# Side-chain replacements in a minibinder against a DUF7455 protein

The starting design is a helical minibinder of 94 residues that lies against its target mainly through its third helix. The target is a DUF7455 domain-containing protein from Actinomycetaceae. All structures and binding effects described here are computed, not measured.

Target sequence: MRGRTVMVCDGNMNAWTLERPALDGPQLNAGNRCDVCGARAWVRATMPSGGQLFFCGHHANEHLPSLVGSGAQILDERQFMTD

Starting design: SLREAERAARELEELLAESARLMRRLARMGPDSGEMLRLARRQRRKLRRKIRETERLLRNNPGMPESARAMLKVLISIARSHIRRLERFIRANQ

This is the structural model for those sequences.
């Protein structure tokens, strides 16, 4: 995995909005578990410290707004979520 | 103040990682010894202590940048969820 995290600011206006330029597929797998409940994680937040938190879809909905507001970088793979 | 908030966040992150690893062991193995019960209780104590310390830091630093405050509040919320999971294990196995 080429390891770039891409944040889309508003889509249409920035060169850095290229989503997943290295289209090798998802970075998270079944071994990545939600830090709140233990279910499969589909979102990873990297804090300014370099530490990482992982979230299932439910707990991502709960915590991401606060984490983004606090400066965390988000890898959001919920588009691949199968249920 | 910012430095204190960053240190508190790192300490919480480490403790949450530790408790996540413990909870995965508890889920995988089930109740197999008094050791697991002791580890769960110890982890609960550590989480409770860190939450109290972090809440005190939040109260004592009203000028803390809002982004740092928000991060600490999220980490506390996750820590409380870990405590609830540990409490369920403890009640079921004591």
């Amino acid at each position: 995995m080429r390891g770039r995290t891409v944040m889309v600011c508003d889509g249409n206006m920035n060169a850095w909005t290229l989503e997943r330029p290295a289209l090798d597929g998802p970075q998270l797998n079944a071994g990545n578990r939600c830090d709140v409940c233990g279910a499969r994680a589909w979102v990873r937040a990297t804090m300014p410290s370099g530490g990482q938190l992982f979230f299932c879809g439910h707990h991502a909905n709960e915590h991401l707004p606060s984490l983004v507001g606090s400066g965390a970088q988000i890898l959001d793979e919920r588009q691949f979520m199968t249920d | 103040s910012l430095r204190e908030a960053e240190r508190a966040a790192r300490e919480l992150e480490e403790l949450l990682a530790e408790s996540a690893r413990l909870m995965r062991r508890l889920a995988r193995m089930g109740p197999d010894s008094g050791e697991m019960l002791r580890l769960a209780r110890r982890q609960r104590r550590k989480l409770r202590r860190k939450i109290r310390e972090t809440e005190r830091l939040l109260r004592n630093n009203p000028g803390m940048p809002e982004s740092a405050r928000a991060m600490l509040k999220v980490l506390i919320s996750i820590a409380r969820s870990h405590i609830r999971r540990l409490e369920r294990f403890i009640r079921a196995n004591q």

Along the third helix, binder S67, M71 and V74 meet a target helix that includes H63, L67 and S70. Binder I78 rests against target D35, L53 and F55, while binder H82 and R85 form hydrogen bonds to the target backbone at D35 and V36. From the first helix, binder E13 reaches target M47 and S49. Each new design is compared with the working design, the best so far.

## A70->L

Binder A70, in the third helix, only grazes target S66 and S70. With leucine here, the design is more likely to bind, by the model, and becomes the working design. Leucine settles against target S66 and G69, probably covering surface that alanine cannot reach, although binder M71 and V74 lose contact with target L67 and H63, respectively.

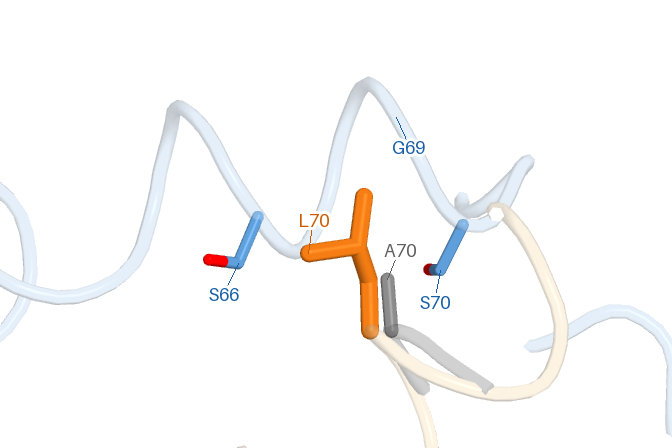
A70->L beside target S66, G69 and S70, with the old side chain gray, the new one orange and target residues blue. Only one of the repeated predictions is pictured each time, with dashes for its possible hydrogen bonds; the text follows the consensus of the predictions, so the two can differ.

## S81->A

Farther along this helix, binder S81 touches target V36 and hydrogen-bonds to its backbone. The model finds the alanine design more likely to bind, and the replacement is kept. The hydrogen bond goes but the V36 contact stays, suggesting that a small nonpolar group suits the valine better than a hydroxyl does.

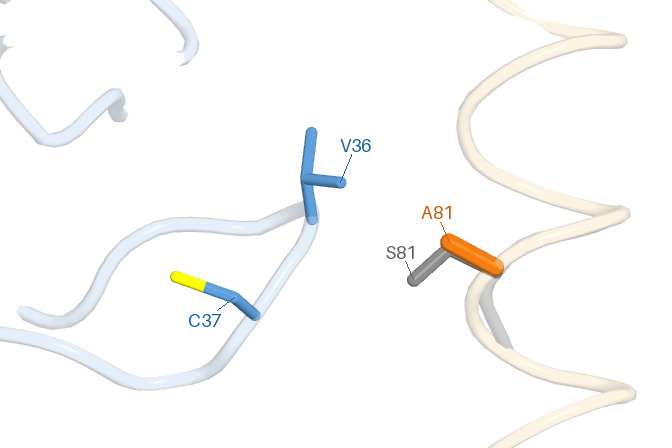
S81->A with target V36 and C37.

## L70->W

In the working design, binder L70 lies across target S66, G69 and S70. Tryptophan makes binding far less likely, by the model, so leucine stays. The same target residues are touched, and the large, rigid ring may simply fit this helical surface poorly.

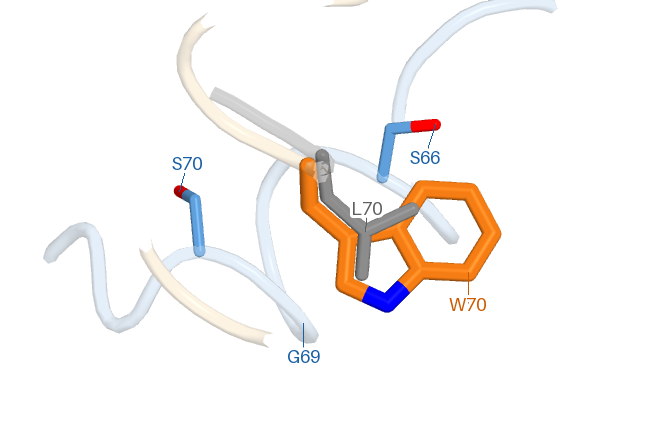
L70->W with target S66, G69 and S70.

## A81->M

Binder A81 sits against target V36. With methionine in its place, the design is much less likely to bind in the model and is discarded. The longer chain still meets only V36, so its bulk may crowd the loop without gaining a partner.

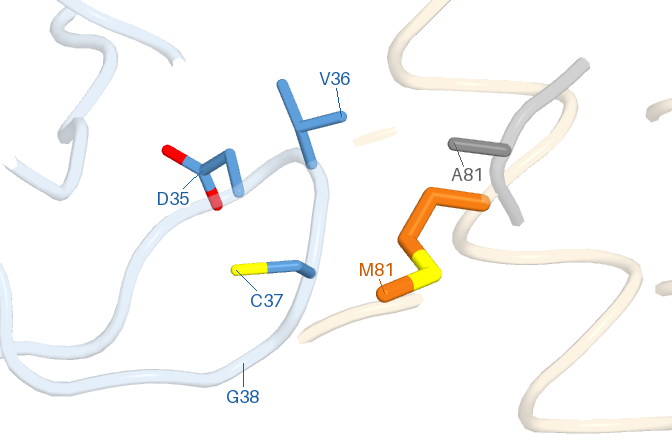
A81->M with target D35, V36, C37 and G38.

## S67->Y

Binder S67, early in the third helix, contacts target S70. The model rates the tyrosine design far less likely to bind, and serine is retained. Tyrosine also contacts S70, leaving the loss unexplained by the contacts.

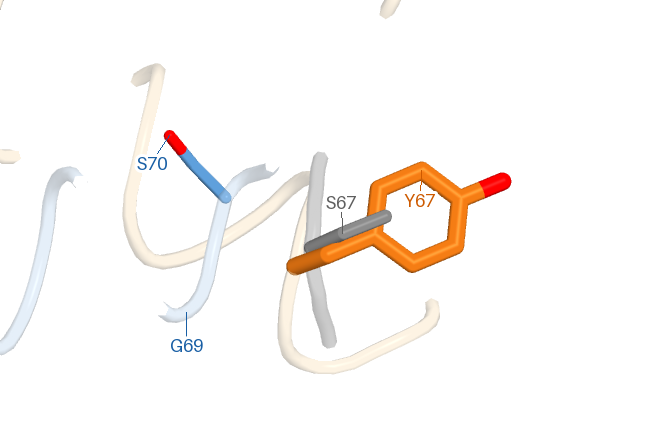
S67->Y with target G69 and S70.

## R85->K

Binder R85, late in the third helix, now brushes the target loop from C34 to G38. Lysine leaves the design much less likely to bind, by the model, and is rejected. It skims only V36, C37 and G38. Positive charge alone seems insufficient, perhaps because arginine reaches farther and offers more hydrogen-bond donors.

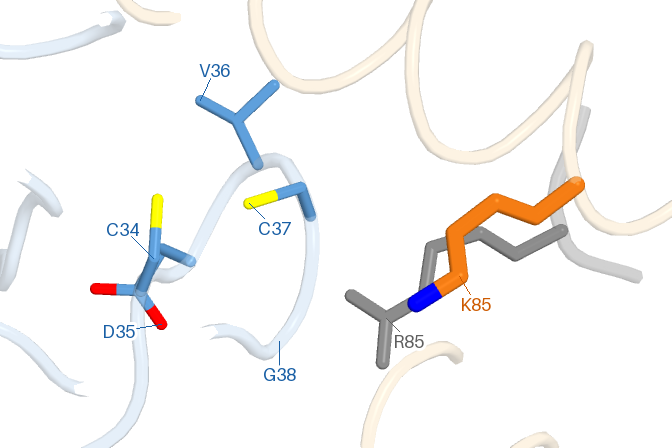
R85->K with the target loop from C34 to G38.

## K50->L

Binder K50, in the second helix, has no lasting contact with the target. The leucine design is about as likely to bind, by the model, and is not adopted. Leucine makes no steady contact either, as fits a position outside the interface.

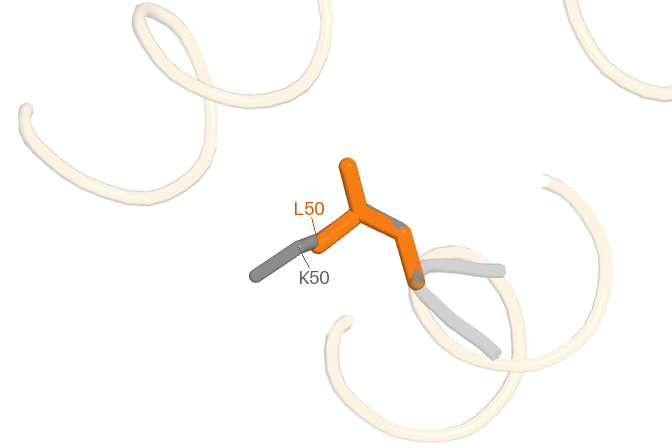
K50->L, with no target residue near enough to be drawn.

## V74->Y

Midway along the third helix, binder V74 rests against target L67. By the model, tyrosine makes binding far less likely, so valine remains. The design cannot be placed on the target with confidence, and its contacts are unknown. The ring may be too large for this central position.

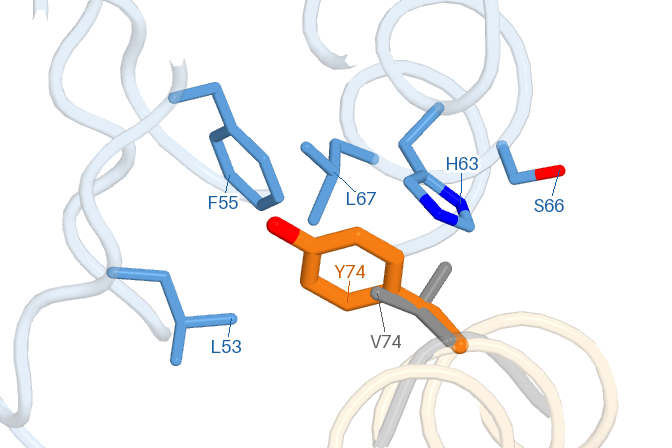
V74->Y, laid onto the earlier design's pose, with target L53, F55, H63, S66 and L67.

## A81->L

Leucine replaces binder A81, whose methyl group touches target V36. This design is much less likely to bind, according to the model, and alanine stays. Like methionine, leucine keeps the V36 contact and adds no other, which suggests that space here is tight.

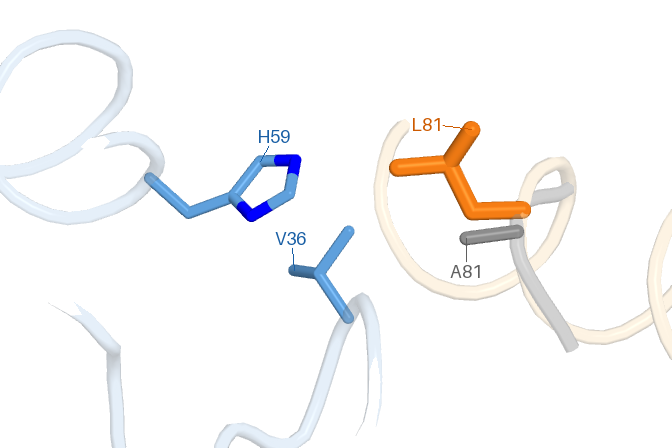
A81->L with target V36 and H59.

## E13->L

From the first helix, binder E13 leans on target M47 and hydrogen-bonds to S49. The modelled likelihood of binding hardly changes with leucine, and glutamate is kept. Leucine touches target M47 and L53, possibly offsetting the lost hydrogen bond with nonpolar contact. Elsewhere, binder R85 gains target C37, while binder L70 and A81 lose S66 and V36, respectively.

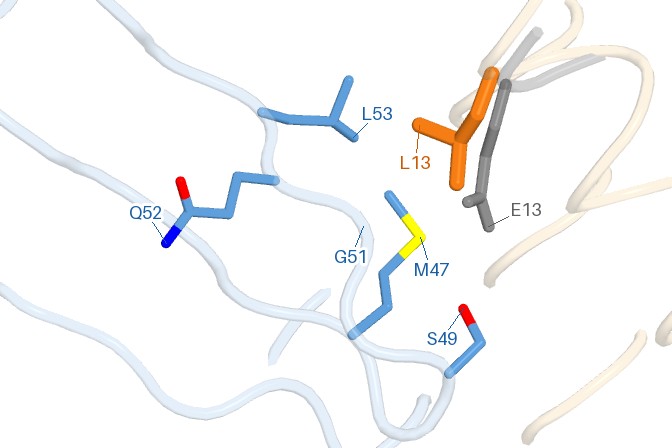
E13->L with target M47, S49, G51, Q52 and L53.

## L70->G

Glycine removes the side chain with which binder L70 covers target S66, G69 and S70. Binding becomes far less likely in the model, and leucine is retained. Glycine scarcely reaches target S70, although binder S67 and M71 gain backbone hydrogen bonds with it and M71 regains target L67. Lost packing and glycine's tendency to loosen helices probably outweigh these gains.

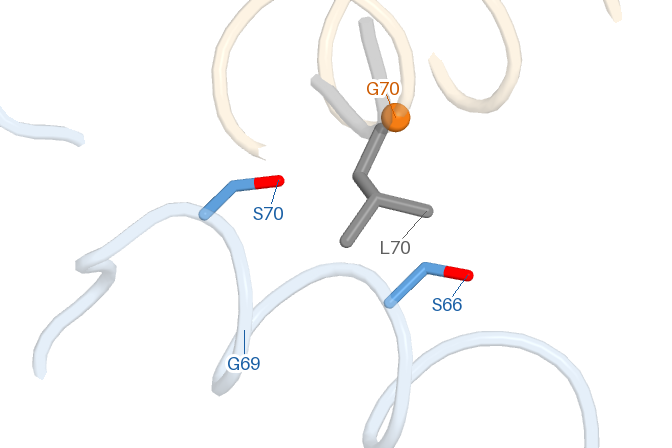
L70->G with target S66, G69 and S70.

## M71->R

Binder M71, in the third helix, spans target M47 and S70. The arginine design is much less likely to bind, by the model, and is dropped. It keeps S70 but loses M47, plausibly because a charged group is a poor partner for methionine. Binder V74 gains target S66, while binder L70 loses it and binder L75 loses target L53.

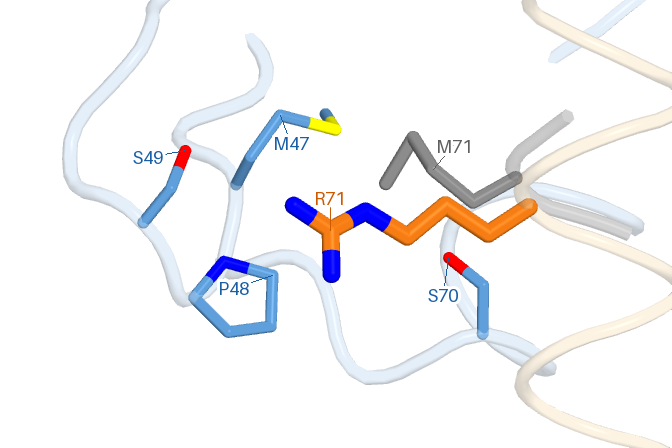
M71->R with target M47, P48, S49 and S70.

## I78->V

Binder I78, in the third helix, rests against target D35 and the strand residues L53 and F55. With valine, the design is more likely to bind, by the model, and becomes the working design. Valine keeps these partners, and binder H82 gains packing and a further hydrogen bond with target D35. Target S66 now meets binder V74 instead of L70, and binder L75 loses target L53. The shorter side chain may let the helix sit closer to the loop.

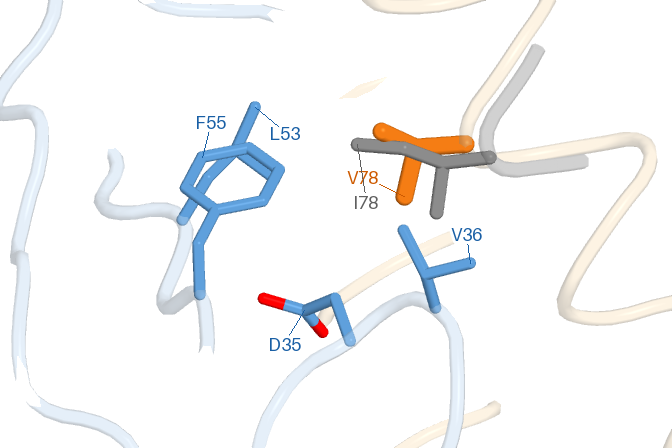
I78->V with target D35, V36, L53 and F55.

## R28->A

Binder R28, in the first helix, makes no persistent target contact. Alanine leaves the design about as likely to bind in the model and is not carried forward. It too stays clear of the target, which probably explains the lack of effect.

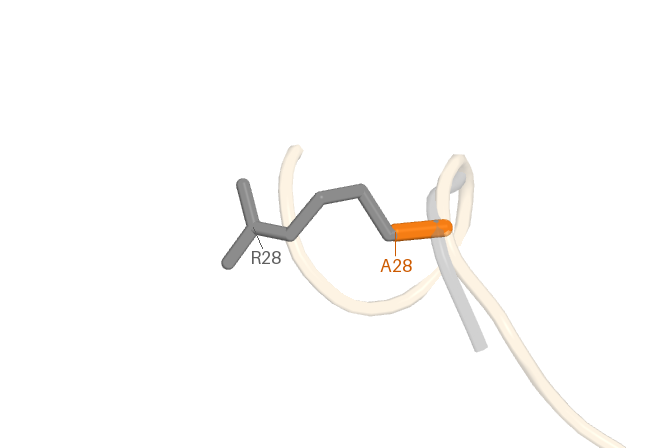
R28->A, with no target residue near enough to be drawn.

## S67->F

Phenylalanine replaces binder S67, which touches target S70. The model finds binding neither clearly more nor less likely, so serine stays. The ring contacts target S70, which binder M71 loses, while binder E13 gains target G51 and binder L75 regains L53. Bulk alone therefore seems not to explain tyrosine's result. Its hydroxyl may matter, but it was tested before I78->V, so the comparison is imperfect.

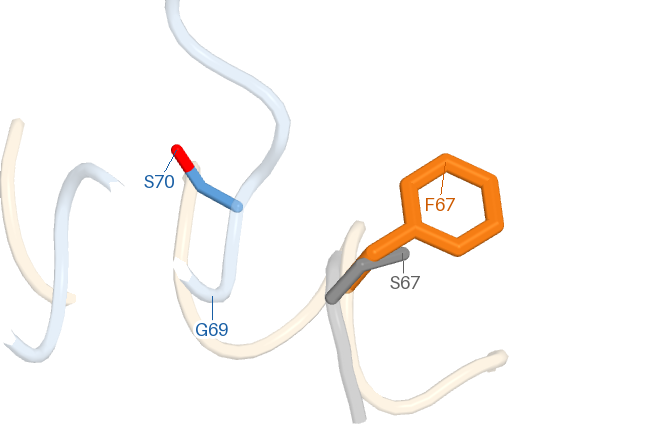
S67->F with target G69 and S70.

## R85->E

In the working design, binder R85 hydrogen-bonds to the backbone of target C34 and D35. Glutamate makes the design far less likely to bind, by the model, and is rejected. It holds no steady contact, and binder H82 loses the D35 interactions it had gained. A carboxylate cannot donate hydrogen bonds to backbone carbonyls and may also be repelled by D35.

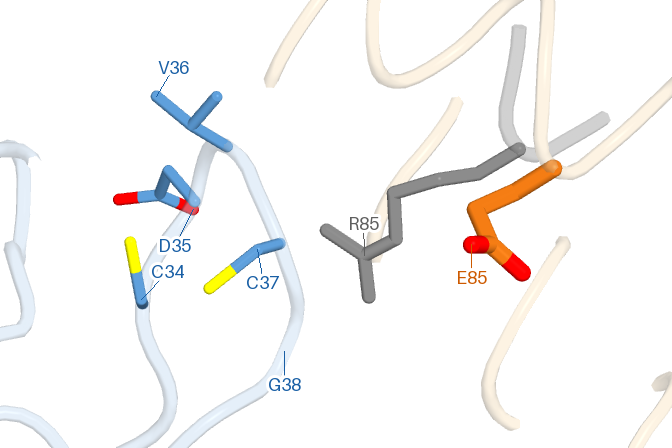
R85->E with the target loop from C34 to G38.

## The resulting design and the target's preferences

The best design overall carries A70->L, S81->A and I78->V. By the model, it is far more likely to bind than the starting design, and its interface is predicted with confidence.

Final design: SLREAERAARELEELLAESARLMRRLARMGPDSGEMLRLARRQRRKLRRKIRETERLLRNNPGMPESARLMLKVLISVARAHIRRLERFIRANQ

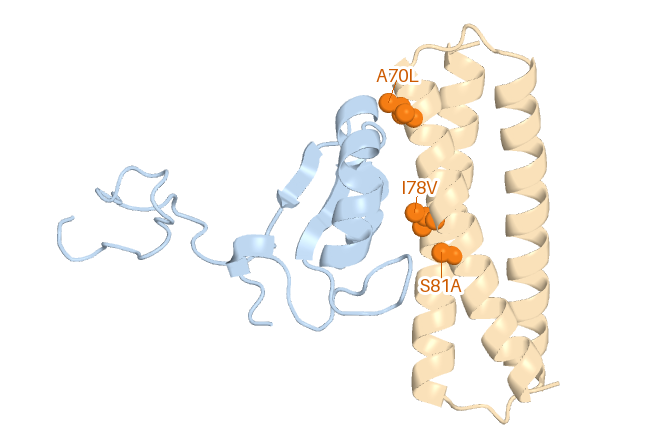
The whole final complex, with the target pale blue, the binder pale orange and the side chains that differ from the start as orange spheres.

The predictions favor a third helix with nonpolar side chains of carefully matched size. These are leucine at binder position 70 against target G69 and S70, methionine at 71 against M47 and S70, valine at 74 against S66 and L67, valine at 78 against D35, L53 and F55, and alanine at 81 against V36. Beyond them, arginine is favored at 85 to bond with the backbone of target C34 and D35. Binder H82 also engages D35, though it is never varied.

The periphery appears more tolerant. Binder position 13 accepts glutamate or leucine, 67 accepts serine or phenylalanine, and the replacements at 28 and 50 make little difference. The predictions argue against tyrosine at 67 or 74, glycine or tryptophan at 70, arginine at 71, methionine or leucine at 81, and lysine or glutamate at 85.